Biochemist: One glutamine on a strand of the target, an iron-sulfur cluster assembly accessory protein from Pseudomonadota, meets this antibody Fv's framework, CDR-H1 and CDR-H3 at once.

The target is: MFTVTPAAAEQIIKSAREGQMEGMPLRIAARRETDGSIQYAMGFADETTENDLTFSESGVTIVIAPSSIDLLNGCTLDYVQLDDGEYNFIFLNPNDPNYTPPPADDSGTEHAL

The starting design is: VH: QVQLVQSGAEVKKPGASVKVSCKAFGYTSFFQSIHWVRQAPGQGLEWVGWIKPNKGDTNYAQKFQGRVTMTRDTSISTAYMELSRLRSDDTAVYYCARRDTRNLNSYIWGQGTMVTVSS VL: DIQMTQSPSSVSASVGDRVTIACRASESIGSYLNWYQQRPGKAPQLLIYAASKLASGVPSRFSGSGSGTDFTLTINSLQPEDFATYYCQQRGSEFATFGGGTKLEIK

Folding the sequences together gives this model.
Amino acid sequence: MFTVTPAAAEQIIKSAREGQMEGMPLRIAARRETDGSIQYAMGFADETTENDLTFSESGVTIVIAPSSIDLLNGCTLDYVQLDDGEYNFIFLNPNDPNYTPPPADDSGTEHAL
Amino acid sequence: QVQLVQSGAEVKKPGASVKVSCKAFGYTSFFQSIHWVRQAPGQGLEWVGWIKPNKGDTNYAQKFQGRVTMTRDTSISTAYMELSRLRSDDTAVYYCARRDTRNLNSYIWGQGTMVTVSS
Amino acid sequence: DIQMTQSPSSVSASVGDRVTIACRASESIGSYLNWYQQRPGKAPQLLIYAASKLASGVPSRFSGSGSGTDFTLTINSLQPEDFATYYCQQRGSEFATFGGGTKLEIK
């Protein structure tokens, strides 16, 4: 199951409005690299196919191609401030060797990654 | 892996303009800024600005305000930097860079484009 | 813009030495400071982010410290491959200002 946090959904909706792409589904793709890491892609899609997994999450329509489904299973898309101060989308993905699970208790100013 | 491939070297006369391209190959995000950084021969790194592909909004270093224009064509995963009213001190290697989606604390850099401004 | 002052501009050292490079911001940038390594003829590579965190694949002989306005990069037990120029970069504002660089030459 792929999930989207409220923070990520809010930013996606804002970006769609600002880019005049309201109503367009968000395509998310993942590919495992030869070193075992996962490369991600995301953007608003003009087109979908019958084989795409399409669903709504937190008010955003998500589209995932068949080749990406297993790699994104259990993944959460979030929008957080990175350690250098810039906000970015992150993939909290148990299938990703670079993933560090969030602590059981998030005590405030530190982001969970 | 994502690779950023830049257009080839340019030689220009003072007063001309140059437009450098930066094409992404592989998986990228529509939401990540593309930065431009230059380096004059024997000199340090100088940040020129960024563009965000989704809206095309830009932010330029004050030094370049009014002379630089950054654009993109998302259909071909390409960003552009155009610098006008070139001067000899604009001679530099121009790099594009973006975050690596495998590790967002890392950046992927293009190979650089040498721009030479000579009379 | 936030000005970044880097010192020294160059340093000569021997393999095995400890080298320290300083970077000062004209106003507080918290811990939003990166260090880059640039080998001759190559694009810069991220070495340290958030003042003290090593980028992926960076050897533990590199370390960063500082916050606010004063930052340092330390290379313990200098190796021949560490011959490069080092730059700090602030990320405390919407601009991404670099320091002037420190050229490290190995005797």

Structural biologist: That is target Q39. I mark antibody residues HC or LC for heavy or light chain, numbered sequentially along each. Every structure and outcome here comes from computation rather than experiment.

Biochemist: What does HC Y27I do in CDR-H1?

Structural biologist: It is predicted to bind worse. The tyrosine lies across two target strands, covering A29, A30, R31, Q39, Y40 and A41. Isoleucine may be too small for that surface, but the mutant cannot be placed reliably, so its contacts are unknown.

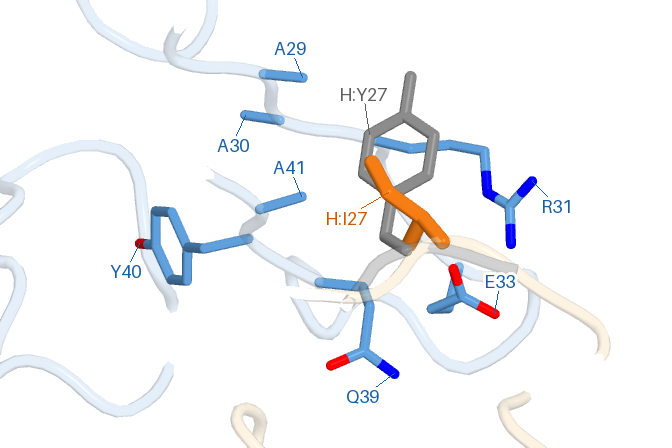
HC Y27I beside target A29, R31 and Y40, with the old side chain gray, the new one orange and target residues blue. Each close-up shows one of several predicted models, with close polar atoms joined by dashes; the description keeps to bonds found in a majority of the models.

Biochemist: And LC Y49P, in the framework?

Structural biologist: Predicted binding is about unchanged. Proline rests against target D83 as tyrosine does, which suggests that this contact needs no aromatic ring. The tyrosine stays.

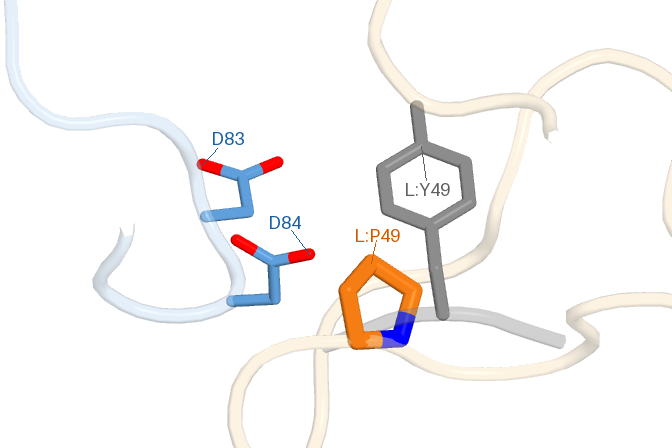
LC Y49P with target D83 and D84.

Biochemist: What about HC Y27T?

Structural biologist: Computed binding goes down sharply. There is no trustworthy model of this complex, so I can only infer that a short, polar side chain poorly replaces the ring spanning the target strands.

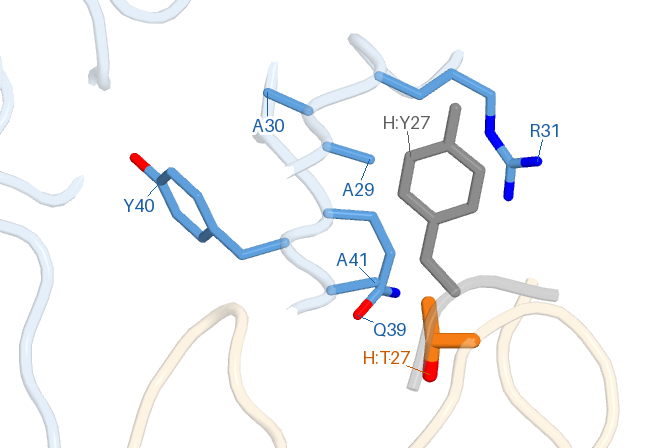
HC Y27T with target A29 to R31 and Q39 to A41.

Biochemist: How does HC N54Y fare in CDR-H2?

Structural biologist: It comes out ahead in the prediction. Asparagine only grazes target S15 and M21, whereas tyrosine settles against S15 on the helix, probably helped by its longer reach. This mutant becomes the working design, the base for further swaps.

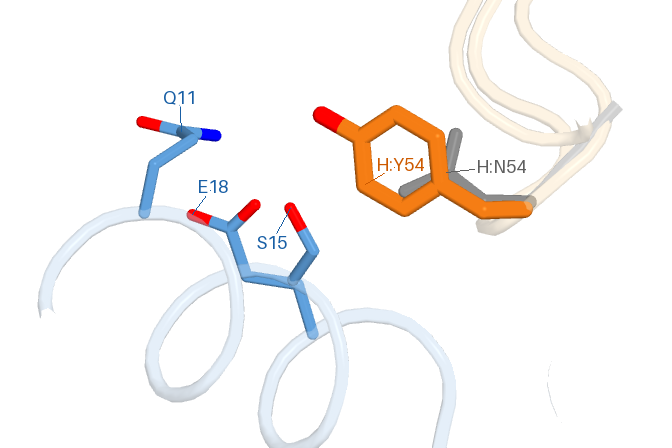
HC N54Y with target Q11, S15 and E18.

Biochemist: And its neighbour, HC K55N?

Structural biologist: Predicted binding is improved, and the swap is kept. Lysine's salt bridge to target E18 gives way to a hydrogen bond from asparagine. HC Y54 now also hydrogen-bonds to E18, and HC R102 gains a salt bridge to target D35. The compact amide may let both CDR-H2 residues share the glutamate.

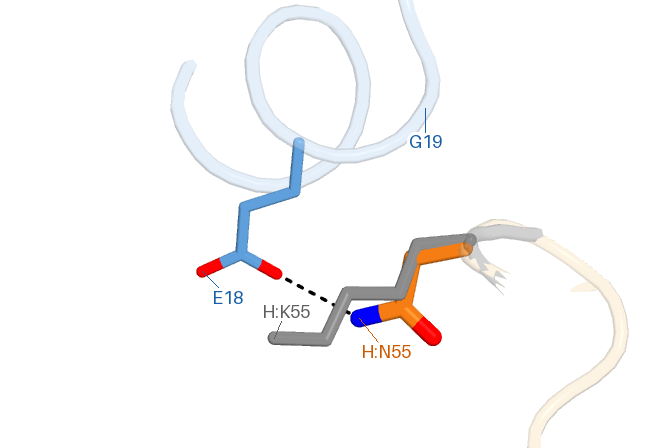
HC K55N with target E18 and G19.

Biochemist: What if HC Y54N is combined with HC R102H in CDR-H3?

Structural biologist: That mutant is predicted to bind far worse. HC N54 hydrogen-bonds to target S15 but lacks tyrosine's packing there and its bond to E18. Histidine keeps the bond to target Q39, while losing the D35 salt bridge and a backbone hydrogen bond to N98. Undoing the earlier gain probably contributes, but the two effects cannot be separated.

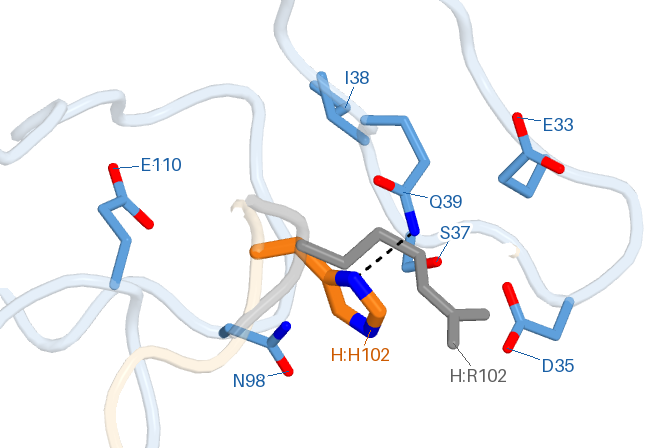
HC R102H with target D35, Q39 and N98.

Biochemist: Staying in CDR-H3, what does HC T101L do?

Structural biologist: Computed binding goes down. Threonine hydrogen-bonds to target Q39 and the backbone of Y40. Leucine still touches Y40 but has no hydroxyl for those bonds, and HC Y27 and HC D100 lose their bonds to Q39 too. The threonine seems to support a polar network.

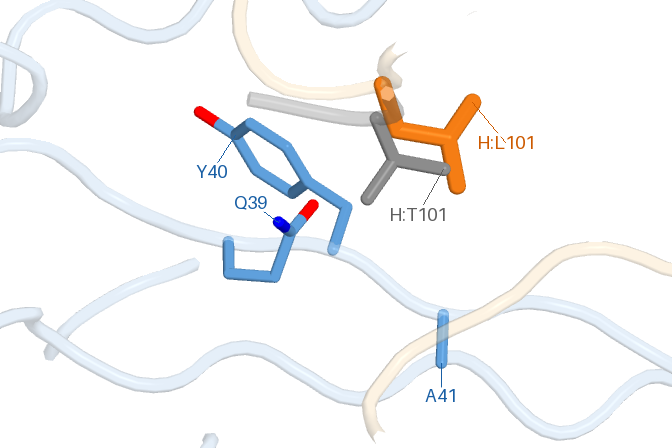
HC T101L with target Q39, Y40 and A41.

Biochemist: How about HC F31L in CDR-H1 together with HC N55R?

Structural biologist: The pair comes out far behind in the prediction. Phenylalanine nestles among target S15, L26, M42, F44 and F89, while leucine reaches only M42 and F89. Arginine forms a salt bridge to target E18 and a hydrogen bond to Q11, but brings its positive charge near K14. An underfilled pocket, repulsion or both could be responsible.

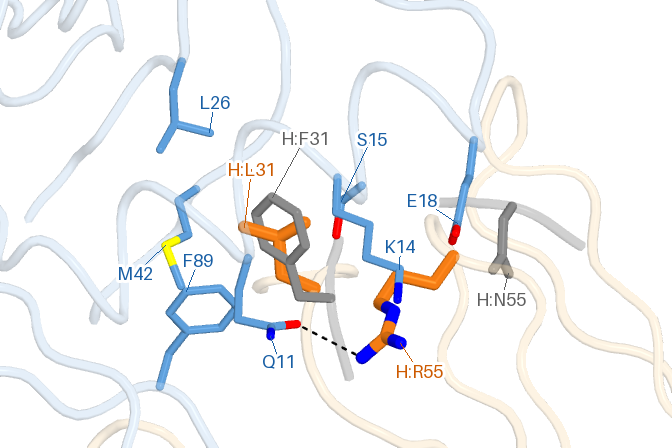
HC F31L and HC N55R with target K14, E18, M42 and F89.

Biochemist: And HC N55S alone?

Structural biologist: Predicted binding is reduced. Serine touches target E18 without the hydrogen bond, perhaps because it is too short. Nearby, HC Y54 picks up contacts with target M21 and F44 as HC F30 loses them.

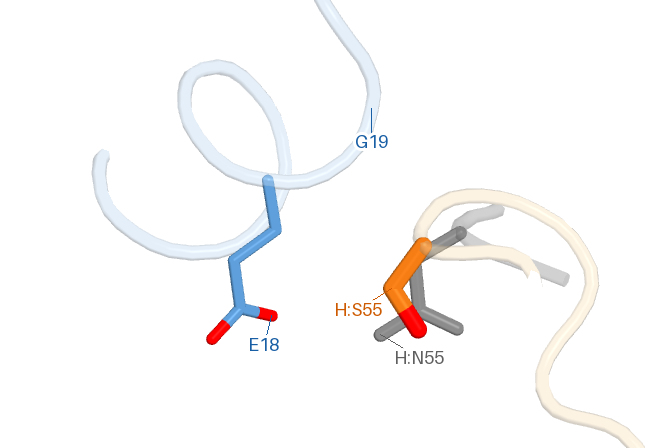
HC N55S with target E18 and G19.

Biochemist: What about a ring there, HC N55Y?

Structural biologist: Computed binding drops steeply. Tyrosine lies against target S15 and E18 and hydrogen-bonds to Q11 instead of E18. HC Y54 gains contacts with target G43 and F44, while HC F30 loses packing and its backbone bond to target M42. The bulk appears to disturb the neighbouring loop.

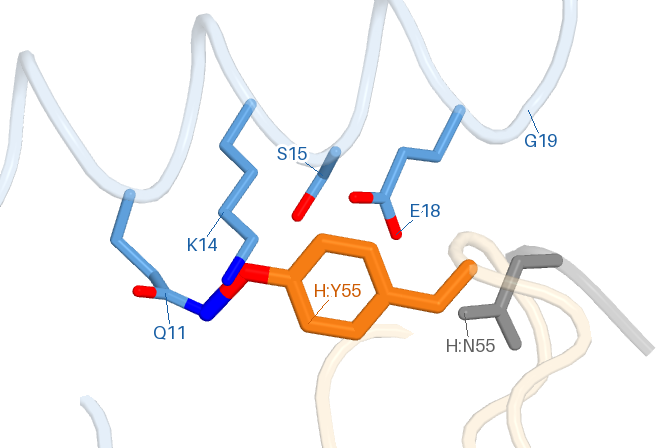
HC N55Y with target Q11, S15 and E18.

Biochemist: What happens with HC S33P in CDR-H1 plus LC R91K in CDR-L3?

Structural biologist: They come out roughly level in the prediction, and neither is kept. Serine only brushes target E86, and proline makes no lasting contact. Lysine preserves arginine's salt bridges to target D84 and E86, so either positive side chain seems to suit this acidic patch.

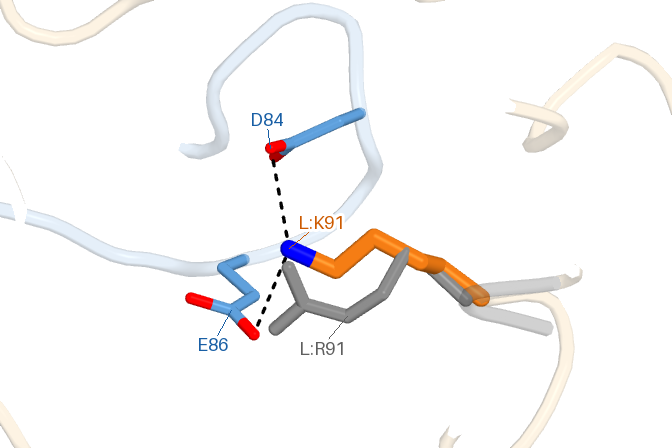
LC R91K with target D84 and E86.

Biochemist: How does HC Y27L compare with the working design?

Structural biologist: It is predicted to bind worse. Leucine touches the same target residues as tyrosine, but the backbone hydrogen bond to Q39 disappears. So do the bonds from HC T28 to target M42, HC Y54 to E18 and HC D100 to Q39. The flat ring may hold the surrounding loops in register.

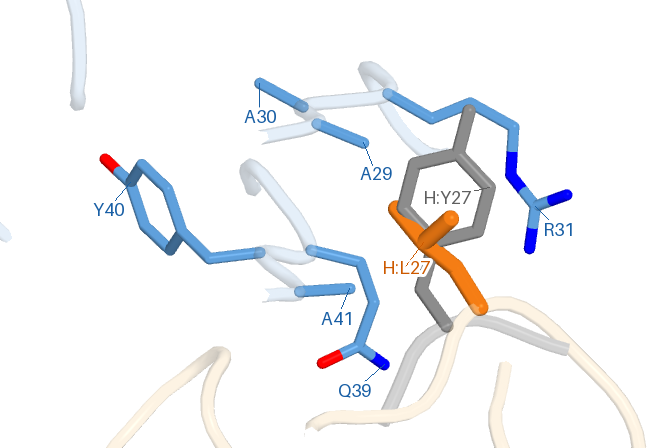
HC Y27L with target A29, R31, Q39 and Y40.

Biochemist: And HC Y27I paired with LC Y49F?

Structural biologist: Predicted binding is greatly reduced. Isoleucine misses target R31 and Y40, and the same hydrogen bonds vanish as with leucine. LC F49 still meets target D83. I suspect mainly the isoleucine, since it also falls behind alone, though the phenylalanine's share is not isolated.

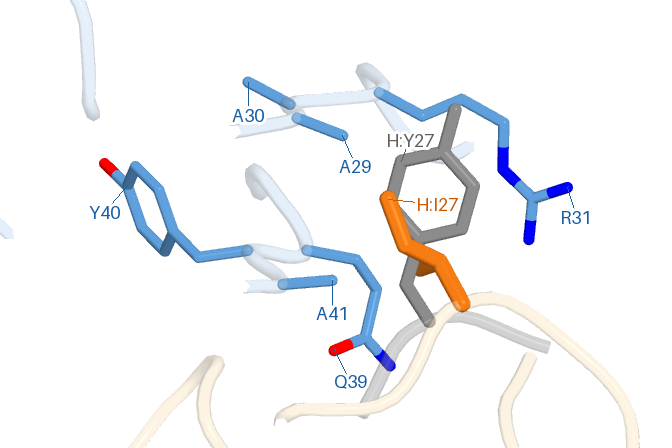
HC Y27I with target A29 to R31 and Q39 to A41.

Biochemist: What about HC F30M in CDR-H1 with LC E94K in CDR-L3?

Structural biologist: Computed binding goes up, and both swaps join the working design. Methionine keeps the contacts with target M21 and G43 and the backbone bond to M42, but loses F44. Neither residue at LC 94 touches the target steadily. The contacts don't explain the gain. Added positive charge might suit the acidic target, but neither swap can be credited alone.

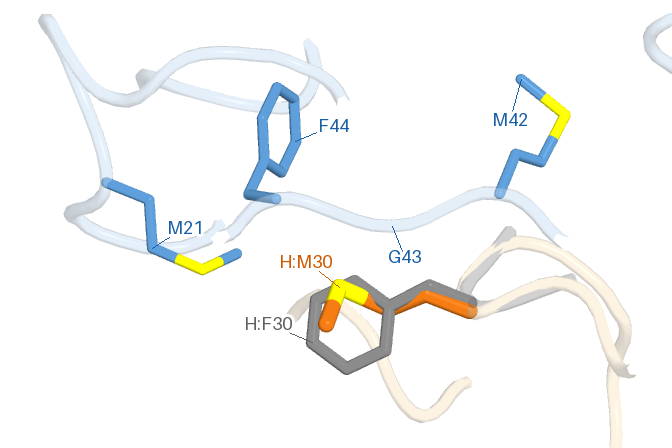
HC F30M with target M21, M42, G43 and F44.

Biochemist: What does HC D100L do in CDR-H3?

Structural biologist: It comes out behind in the prediction. Aspartate accepts a hydrogen bond from target Q39, which the nonpolar leucine scarcely reaches. HC R102 also loses its bonds to target Q39 and N98, gaining one to S37. That again points to a polar network around the glutamine.

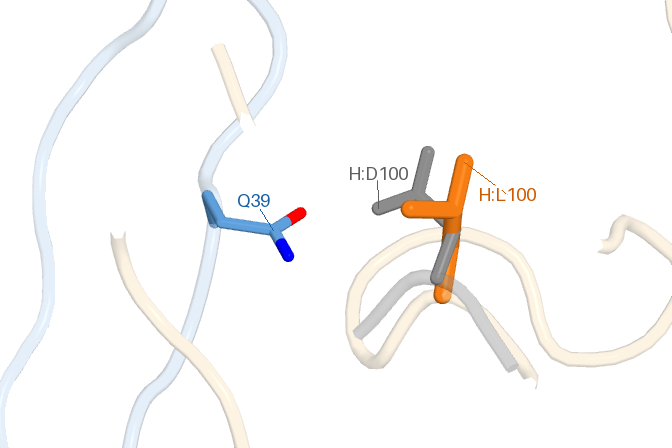
HC D100L with target Q39.

Biochemist: And HC R102N?

Structural biologist: Predicted binding hardly moves, so arginine stays. Asparagine gives up the contacts with target E33 and Q39, but hydrogen-bonds to S37 and retains the backbone bond to N98. A positive charge seems dispensable here.

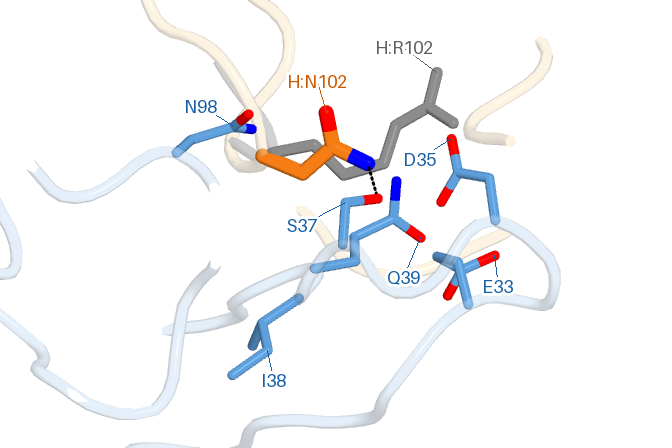
HC R102N with target E33, S37, Q39 and N98.

Biochemist: How does HC F31I fare?

Structural biologist: It is predicted to bind much worse. The antibody shifts on the target, and isoleucine meets target Y40, A41, M42 and F91, leaving S15, L26, F44 and F89. HC Y54 moves onto target M42 and F89, and HC Y27 loses part of its footprint. The smaller, branched side chain probably cannot anchor the loop in that pocket.

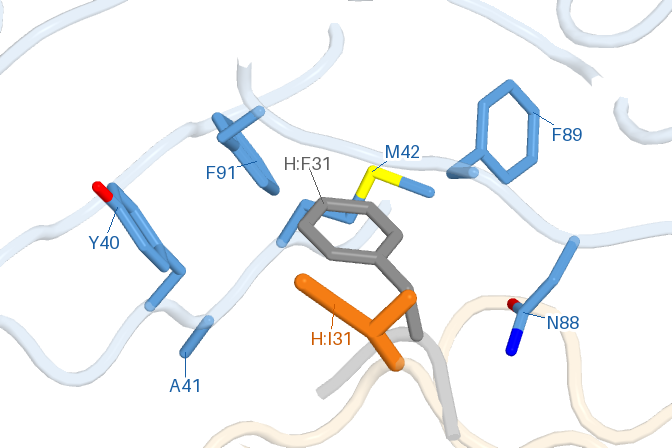
HC F31I with target Y40, M42, F89 and F91, the old binder laid onto the new pose.

Biochemist: Which design is best overall?

Structural biologist: The one carrying HC F30M, HC N54Y, HC K55N and LC E94K. It is predicted to bind far better than the start, and its interface is modelled with confidence.

Its sequence is: VH: QVQLVQSGAEVKKPGASVKVSCKAFGYTSMFQSIHWVRQAPGQGLEWVGWIKPYNGDTNYAQKFQGRVTMTRDTSISTAYMELSRLRSDDTAVYYCARRDTRNLNSYIWGQGTMVTVSS VL: DIQMTQSPSSVSASVGDRVTIACRASESIGSYLNWYQQRPGKAPQLLIYAASKLASGVPSRFSGSGSGTDFTLTINSLQPEDFATYYCQQRGSKFATFGGGTKLEIK

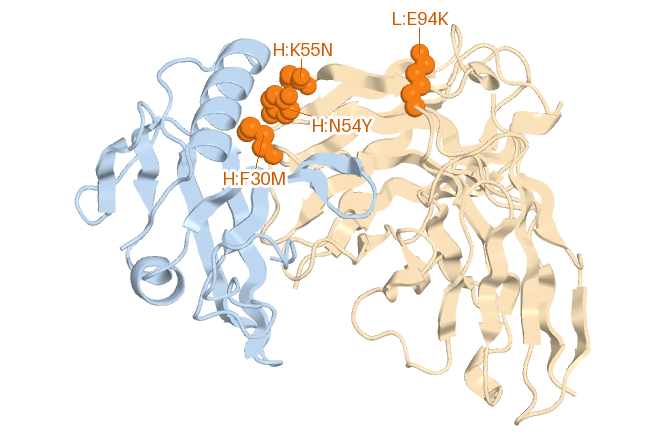
The whole final complex, with the target pale blue, the binder pale orange and side chains that differ from the start as orange spheres.

Biochemist: So what does this target want from a binder?

Structural biologist: The predictions favor aromatic anchors in CDR-H1: tyrosine at HC 27 across the target strands, and phenylalanine at HC 31 in the hydrophobic pocket of target L26, M42, F44 and F89. Between them, HC 28 and HC 30 pair with the backbone of target M42. At the target helix, they favor tyrosine at HC 54 and asparagine at HC 55, both bonded to E18. Around target Q39, they prefer the polar HC D100 and HC T101.

The acidic target residues D83, D84 and E86 meet positive partners such as HC R99 and LC K53, though no mutant removes those charges. HC M30 and LC K94 are supported only as a pair. There seems to be some freedom at LC 49, and for asparagine at HC 102. The predictions argue against smaller aliphatic or polar replacements for the anchor rings, leucine at HC 100 or HC 101, and a side chain at HC 55 that is either bulky or too short to bond to target E18.